# Side-chain preferences of a nanobody modelled against a halobacterial plasmid stabilization protein

A tryptophan on a β-strand, grouped with two phenylalanines, was the most distinctive residue of the site examined on this plasmid stabilization system protein from Halobacteria. Around these aromatic rings lay strands, helices and loops rich in acidic side chains.

Target sequence: MPSSDDWTWAFTSQAADQFENLDAHVQDRIVSKLDEVVGSEWRDPDDFLEPLTGGPFSKLRVGQYRLACVLDRESSVLEVHRIEHRSGAYTADD

Starting nanobody (VHH) sequence: EVQLVESGGGLVQPGGSLTLSCAASGFISENYAMAWYRQAPGKKRELVAGILGRRWTNYMDSVKGRFTISRDNAKNSVYLQMNSLRAEDTAVYYCATDTGGVIGIGERALDLWGQGTLVTVSS

A model of the two together, with the target as the first chain:
Amino acid sequence: MPSSDDWTWAFTSQAADQFENLDAHVQDRIVSKLDEVVGSEWRDPDDFLEPLTGGPFSKLRVGQYRLACVLDRESSVLEVHRIEHRSGAYTADD
Amino acid sequence: EVQLVESGGGLVQPGGSLTLSCAASGFISENYAMAWYRQAPGKKRELVAGILGRRWTNYMDSVKGRFTISRDNAKNSVYLQMNSLRAEDTAVYYCATDTGGVIGIGERALDLWGQGTLVTVSS
């Protein structure tokens, strides 16, 4: 059984700034999802994430927002690097 | 260099109140997280309340409605108002913050810790 109690989430400085600018309801939804990902007894945090092409980032969806994340397995931290509204991300992978 | 200075612990009867204070004695970014943790003898340290940025707060379920975390960004200080105290709130209370890298209220995200202040709730 993986030890999901050992994981935590954290923001980079950029993501913390983005988080601060969100409405309180959206902030609560994002943290609720992050808590689910790091606290799940039955699933590795990686099971909630969709890898993005060409880099270390994975995507975590929260309503209309997408979080670009990195799992640091050495420190057991789910690092949130960006928080973007769905309509503001234009790539071939949209 | 940042140091955390805690105050406000003591002995109080059940149903009583205490205010804990934690001041950072150096520069902290206004976006840093600050949190209160507590540890009772023989138990793991657990998150009591956290604040991230200027306004987002989170509380453990057993203290919701009784405890209030707040911060004064101009003083780089965080406070914990504890009301309706119960015997199970007896613990050493620690304040903690991050100093860079990543910003969160989880124990592994917080890399600077105070020495703790004892709160004893006893009839």

Residues were numbered sequentially along each chain, not by an antibody scheme. All structures and outcomes were computed rather than measured, so real binding may differ. In the starting model, the binder's CDR2 loop lay against the target's aromatic group and helices, CDR3 ran along the target strand from Thr8 to Phe11, and CDR1 reached target Asp17. A script chose the swaps, applying each set to the best design so far.

## CDR2 and CDR3 around the aromatic group

The first design combined R54H+I103W+G106N. Binder Arg54 had rested on target Glu20 with a backbone hydrogen bond, Ile103 had paired backbones with target Phe11 while touching Ala16, and Gly106 had grazed target Thr8. Predicted affinity fell sharply, and the nanobody could no longer be placed reliably. A tryptophan may have been too bulky beside the paired backbones, although no single swap could be blamed.

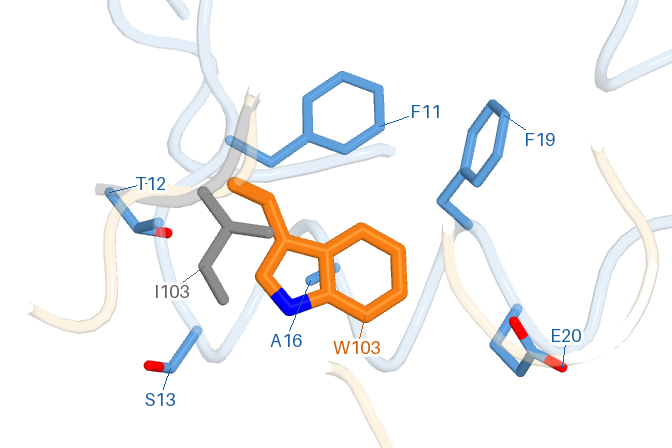
The I103W swap, with the old side chain in gray, the new one in orange, and target residues including Phe11, Ala16 and Phe19 in blue. The close-ups each come from a single predicted structure, whose polar contacts are dashed; a bond that most other predictions lack is treated as absent in the text.

L52H+W56M+A109L altered both loops. Binder Leu52 had lain against target Trp9, Phe11 and Phe19, while Trp56 had covered target Phe19, Gln27 and Val31 and hydrogen-bonded to Asp28. Binder Ala109 had only brushed the target strand. The combination was computed to be strongly unfavorable and yielded no dependable binding geometry. Loss of nonpolar cover over the aromatic group was a plausible cause, but the swaps were not separated.

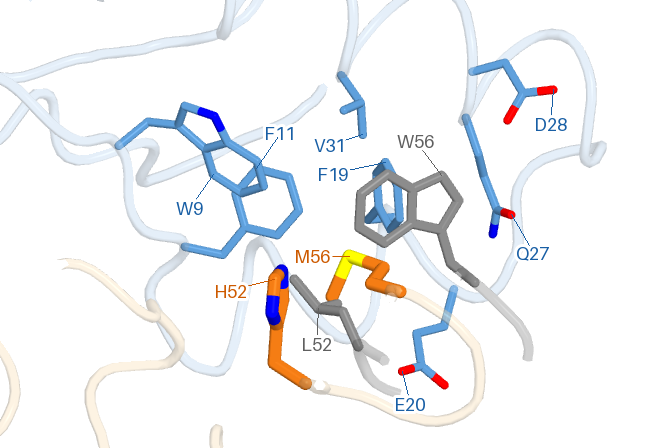
W56M and L52H beside target Trp9, Phe11, Phe19, Gln27, Asp28 and Val31.

I105P replaced a CDR3 isoleucine that had no lasting contact with the target. Predicted affinity was far lower, and the starting sequence remained the best design so far. With the complex too uncertain to interpret, contacts offered no explanation. Proline restricts the backbone and may have disturbed the loop in this particular sequence.

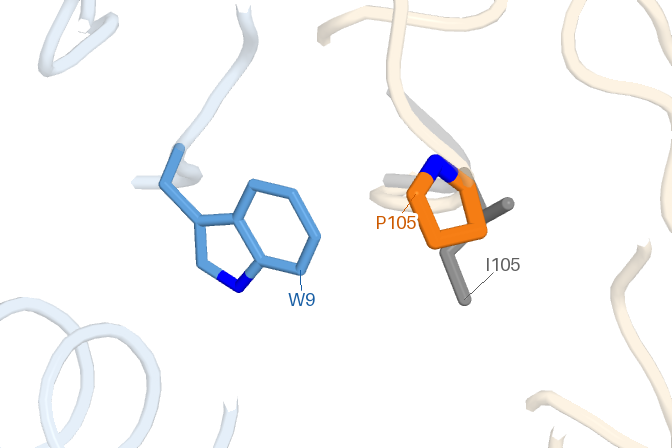
I105P next to target Trp9.

## CDR3 along the target strands

V102L lengthened a binder side chain that had sat on target Ala10 and Glu79. Predicted affinity rose, and the swap was carried forward. The leucine kept the contact with target Glu79 and reached Thr12 in place of Ala10. Because leucine branches one carbon farther from the backbone than valine, it may have settled more easily over the strands.

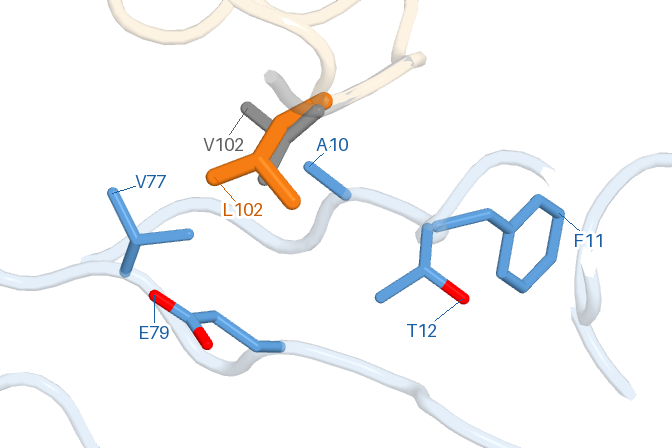
V102L among target Ala10, Thr12 and Glu79.

G106S added a hydroxyl-bearing side chain where the binder's glycine had scarcely met target Thr8. Predicted affinity was essentially unchanged, so glycine stayed. The serine did touch and hydrogen-bond to target Thr8, but such a bond may do little more than replace those that both groups make with water.

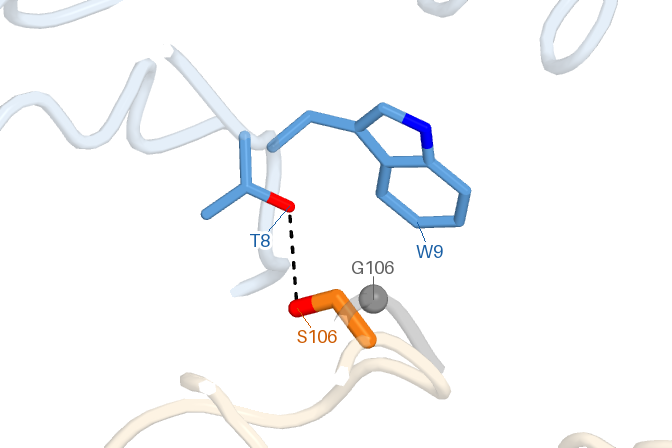
G106S beside target Thr8 and Trp9.

In I103L, an isomer replaced the binder isoleucine that touched target Ala16 and paired with the Phe11 backbone. This was computed to be unfavorable and was dropped. The backbone hydrogen bond survived, but the side chain moved from target Ala16 to Phe11. Isoleucine, which branches at its β-carbon, favors an extended backbone and may have suited this strand-like pairing better.

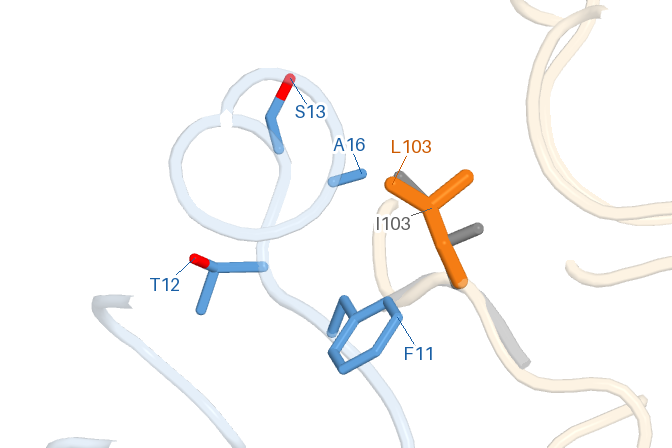
I103L with target Phe11, Thr12, Ser13 and Ala16.

L102I made the opposite exchange one position earlier, where the binder's leucine lay on target Thr12 and Glu79. Predicted affinity fell, and leucine was retained. The isoleucine contacted target Ala10 and Val77 instead. Since valine had also ranked below leucine, β-branching seemed a poor fit at this position.

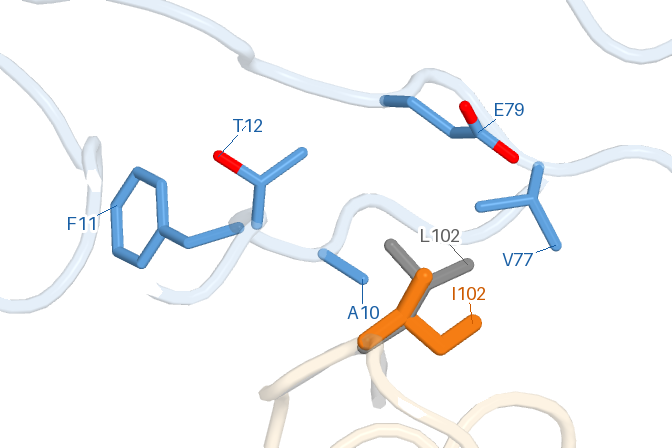
L102I near target Ala10, Thr12, Val77 and Glu79.

A109V enlarged a binder alanine that had only skimmed target Thr8, Trp9 and Ala10. The swap was computed to be favorable, making this the best design so far. The valine settled on target Ala10, as did binder Leu102, and binder Arg108 gained hydrogen bonds to the target backbone at Asp6 and Ser76. A modest addition of nonpolar bulk probably filled a gap and steadied the neighboring loop residues.

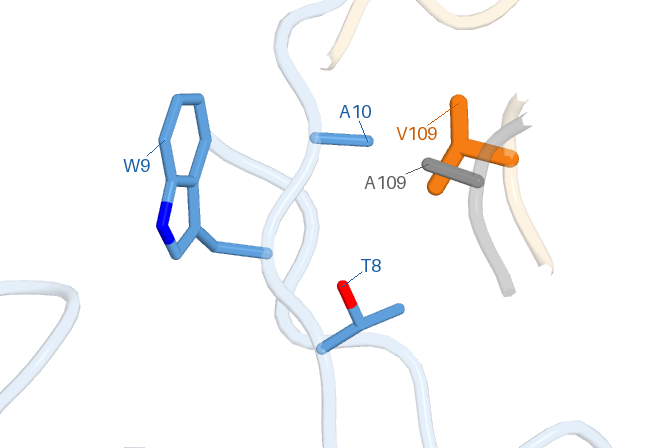
A109V against target Thr8, Trp9 and Ala10.

I103V trimmed a carbon from the binder residue that met target Ala16 and the Phe11 backbone. Predicted affinity held level, and isoleucine was kept. Valine preserved both interactions, which suggested that β-branching mattered more here than side-chain length.

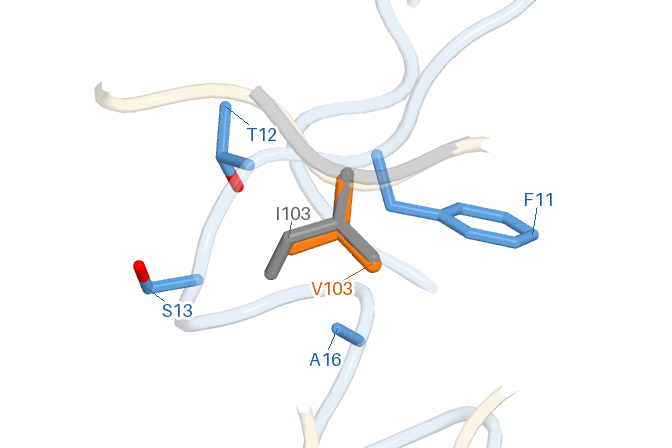
I103V beside target Phe11 and Ala16.

## The helical face and the adjoining strand

N31R+D98N+I105P changed one CDR1 residue and two in CDR3, none of which had a persistent target contact in the best design so far. Predicted affinity was higher, and all three swaps were carried forward. Binder Arg31 formed a salt bridge with target Asp17, Pro105 lay against target Trp9, and Asn98 still made no regular contact. A positive charge and a ring laid on an indole both made chemical sense on this acidic, aromatic surface, but neither could be credited alone. The earlier result with I105P implied that the proline's effect depended on the surrounding sequence.

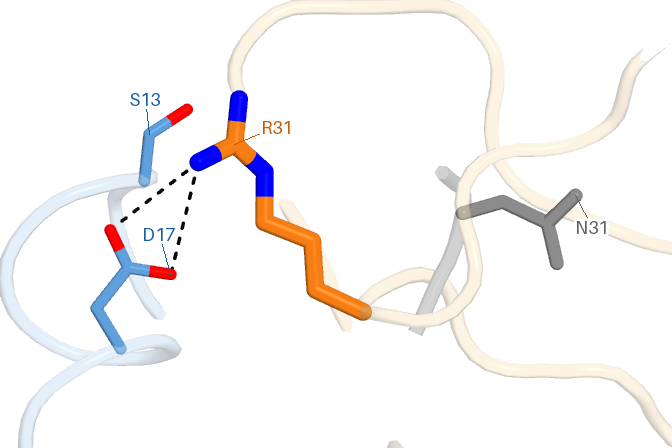
N31R near target Ser13 and Asp17, with the old binder laid onto the new pose.

L52V+G53S+W56V reshaped CDR2. Binder Leu52 had contacted target Phe11 and Phe19, Gly53 had lightly met target Glu20, and Trp56 had spanned target Phe19, Gln27 and Val31 while bonding to Asp28. Predicted affinity fell, and the design was set aside. Binder Ser53 gained a hydrogen bond to target Glu20, but Val52 reached only target Phe11 and Val56 held no stable contact. The shorter side chains probably left target Phe19 uncovered, a loss the new polar bond did not appear to offset.

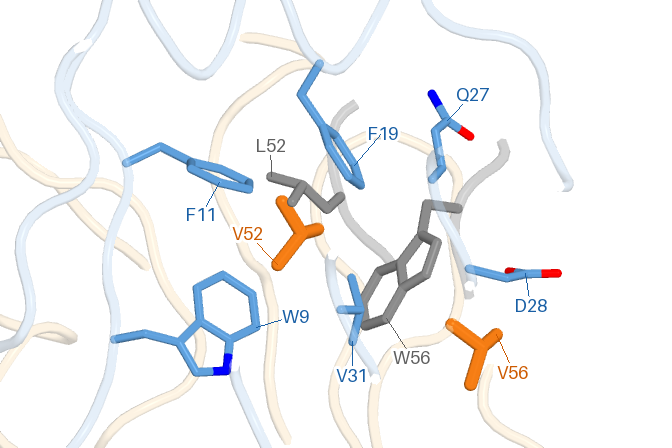
L52V and W56V facing target Phe11, Phe19, Gln27, Asp28 and Val31.

The next design carried R31T+L52R+I103M. Binder Arg31 had been paired with target Asp17, Leu52 with the two target phenylalanines, and Ile103 with target Ala16 and the Phe11 backbone. Predicted affinity was much lower, no credible arrangement of the complex emerged, and none of the swaps was kept. Forcing a charged arginine into the nonpolar patch may have been costly, though the other changes could also have contributed.

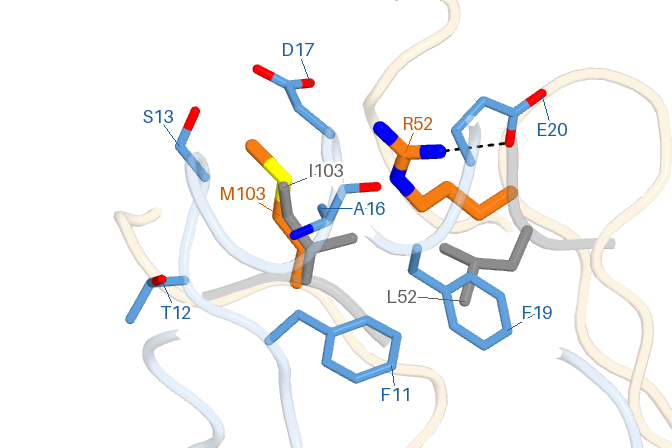
L52R and I103M near target Phe11, Ala16, Phe19 and Glu20.

I103Y put an aromatic ring at the binder position that touched target Ala16 and bonded to the Phe11 backbone. The swap was computed to be unfavorable and was discarded. Backbone pairing persisted, but the tyrosine lay on target Thr12 and Ser13. Like leucine, it lacked a β-branch and gave up target Ala16, supporting the inference that a compact, β-branched residue fitted best.

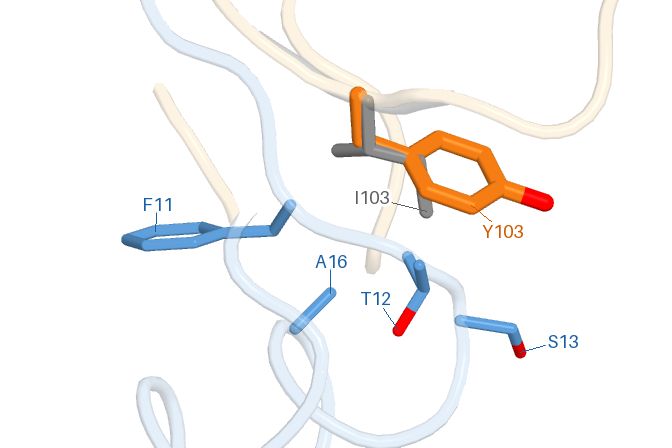
I103Y with target Phe11, Thr12, Ser13 and Ala16.

R55G removed the side chain of a CDR2 arginine that had hydrogen-bonded to the backbone of target Leu22. Predicted affinity was lower, so arginine remained. The glycine made only glancing contact with target Glu20. Although binder Arg54 found new partners in target Asp17 and Asn21, binder Leu52 lost target Phe11 and binder Trp56 lost its bond to target Asp28. The arginine at position 55 may therefore have helped hold its neighbors in place.

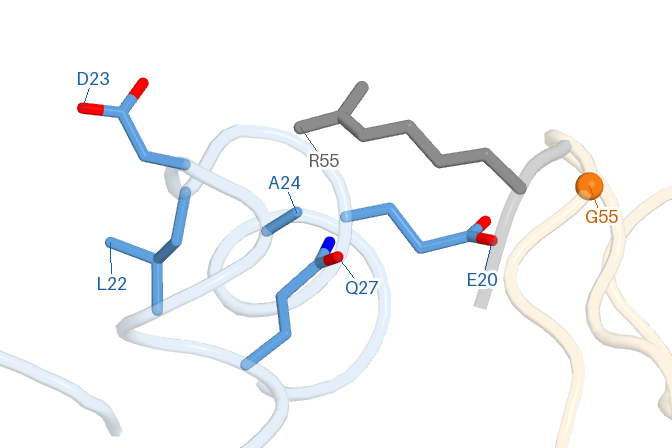
R55G near target Glu20, Leu22 and Gln27.

L102S placed a small polar residue where the binder's leucine covered target Ala10 and Glu79. Predicted affinity hardly moved, and leucine stayed in the best design so far. The serine only brushed target Ala10 and Phe11, while binder Ile103 gained contact with target Ser13. Leucine's packing thus seemed dispensable, and its advantage over valine and isoleucine may have come mainly from the absence of a β-branch.

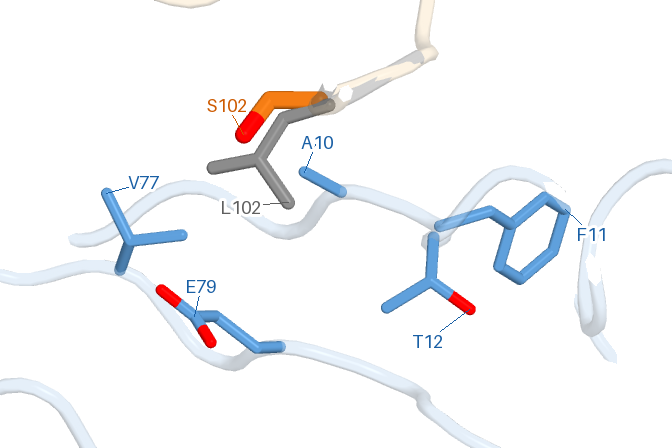
L102S among target Ala10, Phe11 and Glu79.

G53R introduced a long, charged side chain at a CDR2 glycine that had just reached target Glu20. Predicted affinity fell, and glycine was retained. The arginine formed a salt bridge with target Asp17 and leaned on Ala16 and Glu20. However, binder Arg54 lost its hold on target Glu20, and binder Arg55 its bond to target Leu22. The same hydrogen bonds had disappeared in the design containing G53S, suggesting that a side chain here displaced the loop.

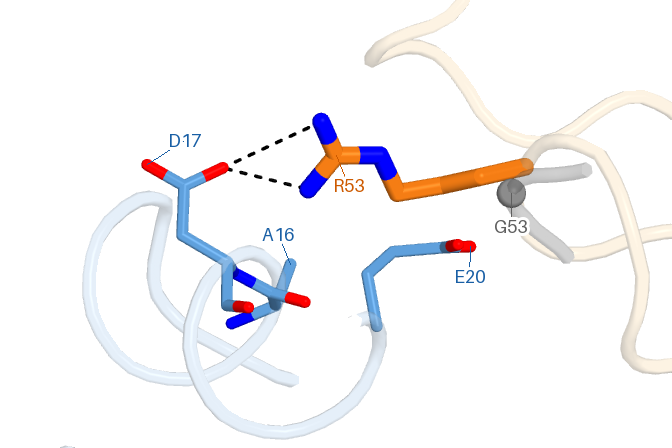
G53R beside target Ala16, Asp17 and Glu20.

## The margins of the interface

G101A added a methyl group to a CDR3 glycine at the fringe of target Phe11, Thr12 and Ser13. The swap was computed to be about neutral and was not adopted. Alanine touched these residues just as faintly, so the methyl group apparently had room but little to pack against.

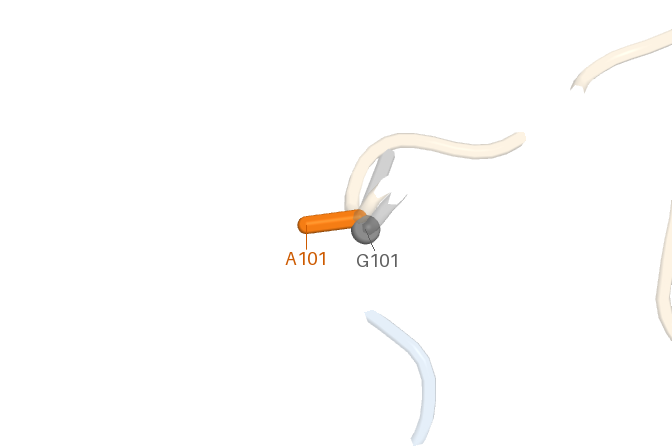
G101A, with no target residue close enough to be drawn.

W56Y+E107P+R108N involved both ends of the site. Binder Trp56 had lain on target Phe19, Gln27 and Val31 with a bond to Asp28, whereas binder Glu107 had no regular partner. Binder Arg108 had touched target Thr8 and bonded to the target backbone at Asp6, Ser75 and Ser76. Predicted affinity was lower, and the swaps were dropped. Tyrosine and asparagine nevertheless reproduced their predecessors' interactions, and the proline stayed clear of the target, so the contacts did not explain the decline.

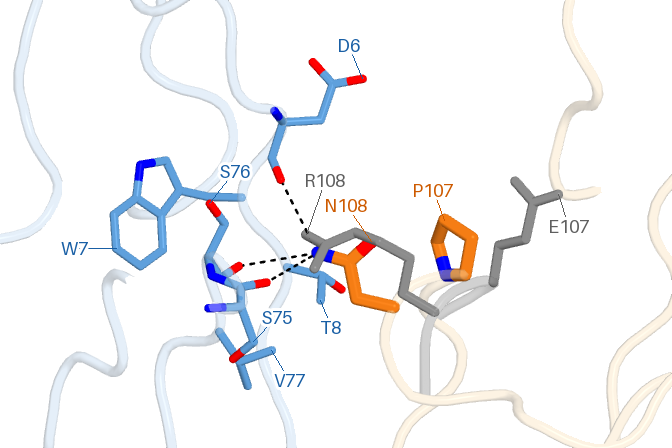
R108N and E107P near target Asp6, Thr8, Ser75 and Ser76.

R31N restored the starting CDR1 residue in place of the arginine that formed a salt bridge with target Asp17. Predicted affinity stayed about the same, and arginine was kept. The asparagine hydrogen-bonded to target Asp17 and touched Ala16. A neutral donor apparently served as well as a charge, which suggested that the gain from N31R+D98N+I105P owed more to one or both CDR3 swaps.

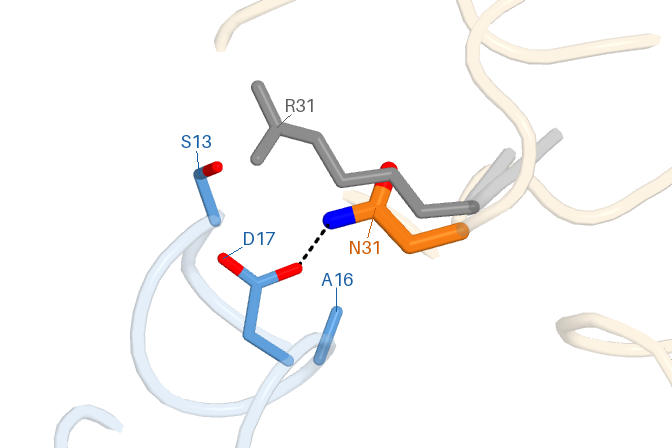
R31N beside target Ser13, Ala16 and Asp17.

## The interface as a whole

The best design overall carried N31R+D98N+V102L+I105P+A109V. Its interface was modelled with confidence, and its predicted affinity was far higher than that of the starting nanobody.

Final sequence: EVQLVESGGGLVQPGGSLTLSCAASGFISERYAMAWYRQAPGKKRELVAGILGRRWTNYMDSVKGRFTISRDNAKNSVYLQMNSLRAEDTAVYYCATNTGGLIGPGERVLDLWGQGTLVTVSS

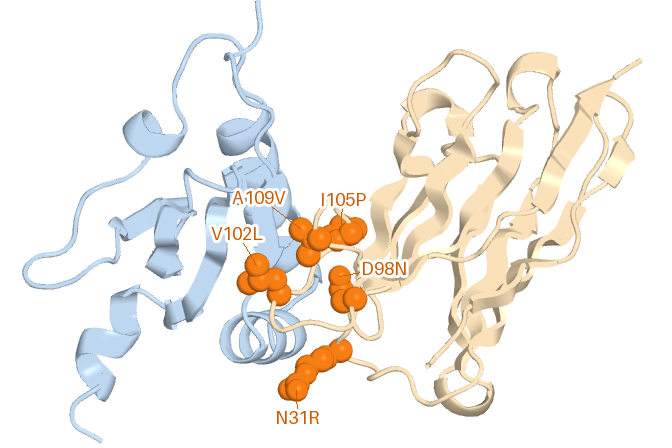
The whole final complex, with the target in pale blue, the binder in pale orange, and side chains that differ from the start as orange spheres.

In CDR2, the predictions favored substantial nonpolar side chains over the target's phenylalanines: binder Leu52 on target Phe11 and Phe19, and binder Trp56 across target Phe19, Gln27 and Val31 with a hydrogen bond to Asp28. Designs that shrank these residues or made position 52 polar had lower predicted affinity, although always alongside other swaps. Single swaps supported glycine at binder position 53 and arginine at 55, and showed that a new salt bridge was no guarantee of a predicted gain when neighboring contacts were lost.

In CDR3, the predictions favored isoleucine or valine at position 103, paired with the target Phe11 backbone and touching Ala16, over leucine or tyrosine. Position 102 showed the reverse preference, accepting leucine or serine while disfavoring β-branched residues. Valine at 109 was preferred to alanine against target Ala10, and position 108 supplied hydrogen bonds to the backbone of the target's loops. Proline at 105 lay on target Trp9 in the best design but was strongly disfavored as a lone change to the starting sequence. In CDR1, either arginine or asparagine at position 31 was computed to be a suitable partner for target Asp17.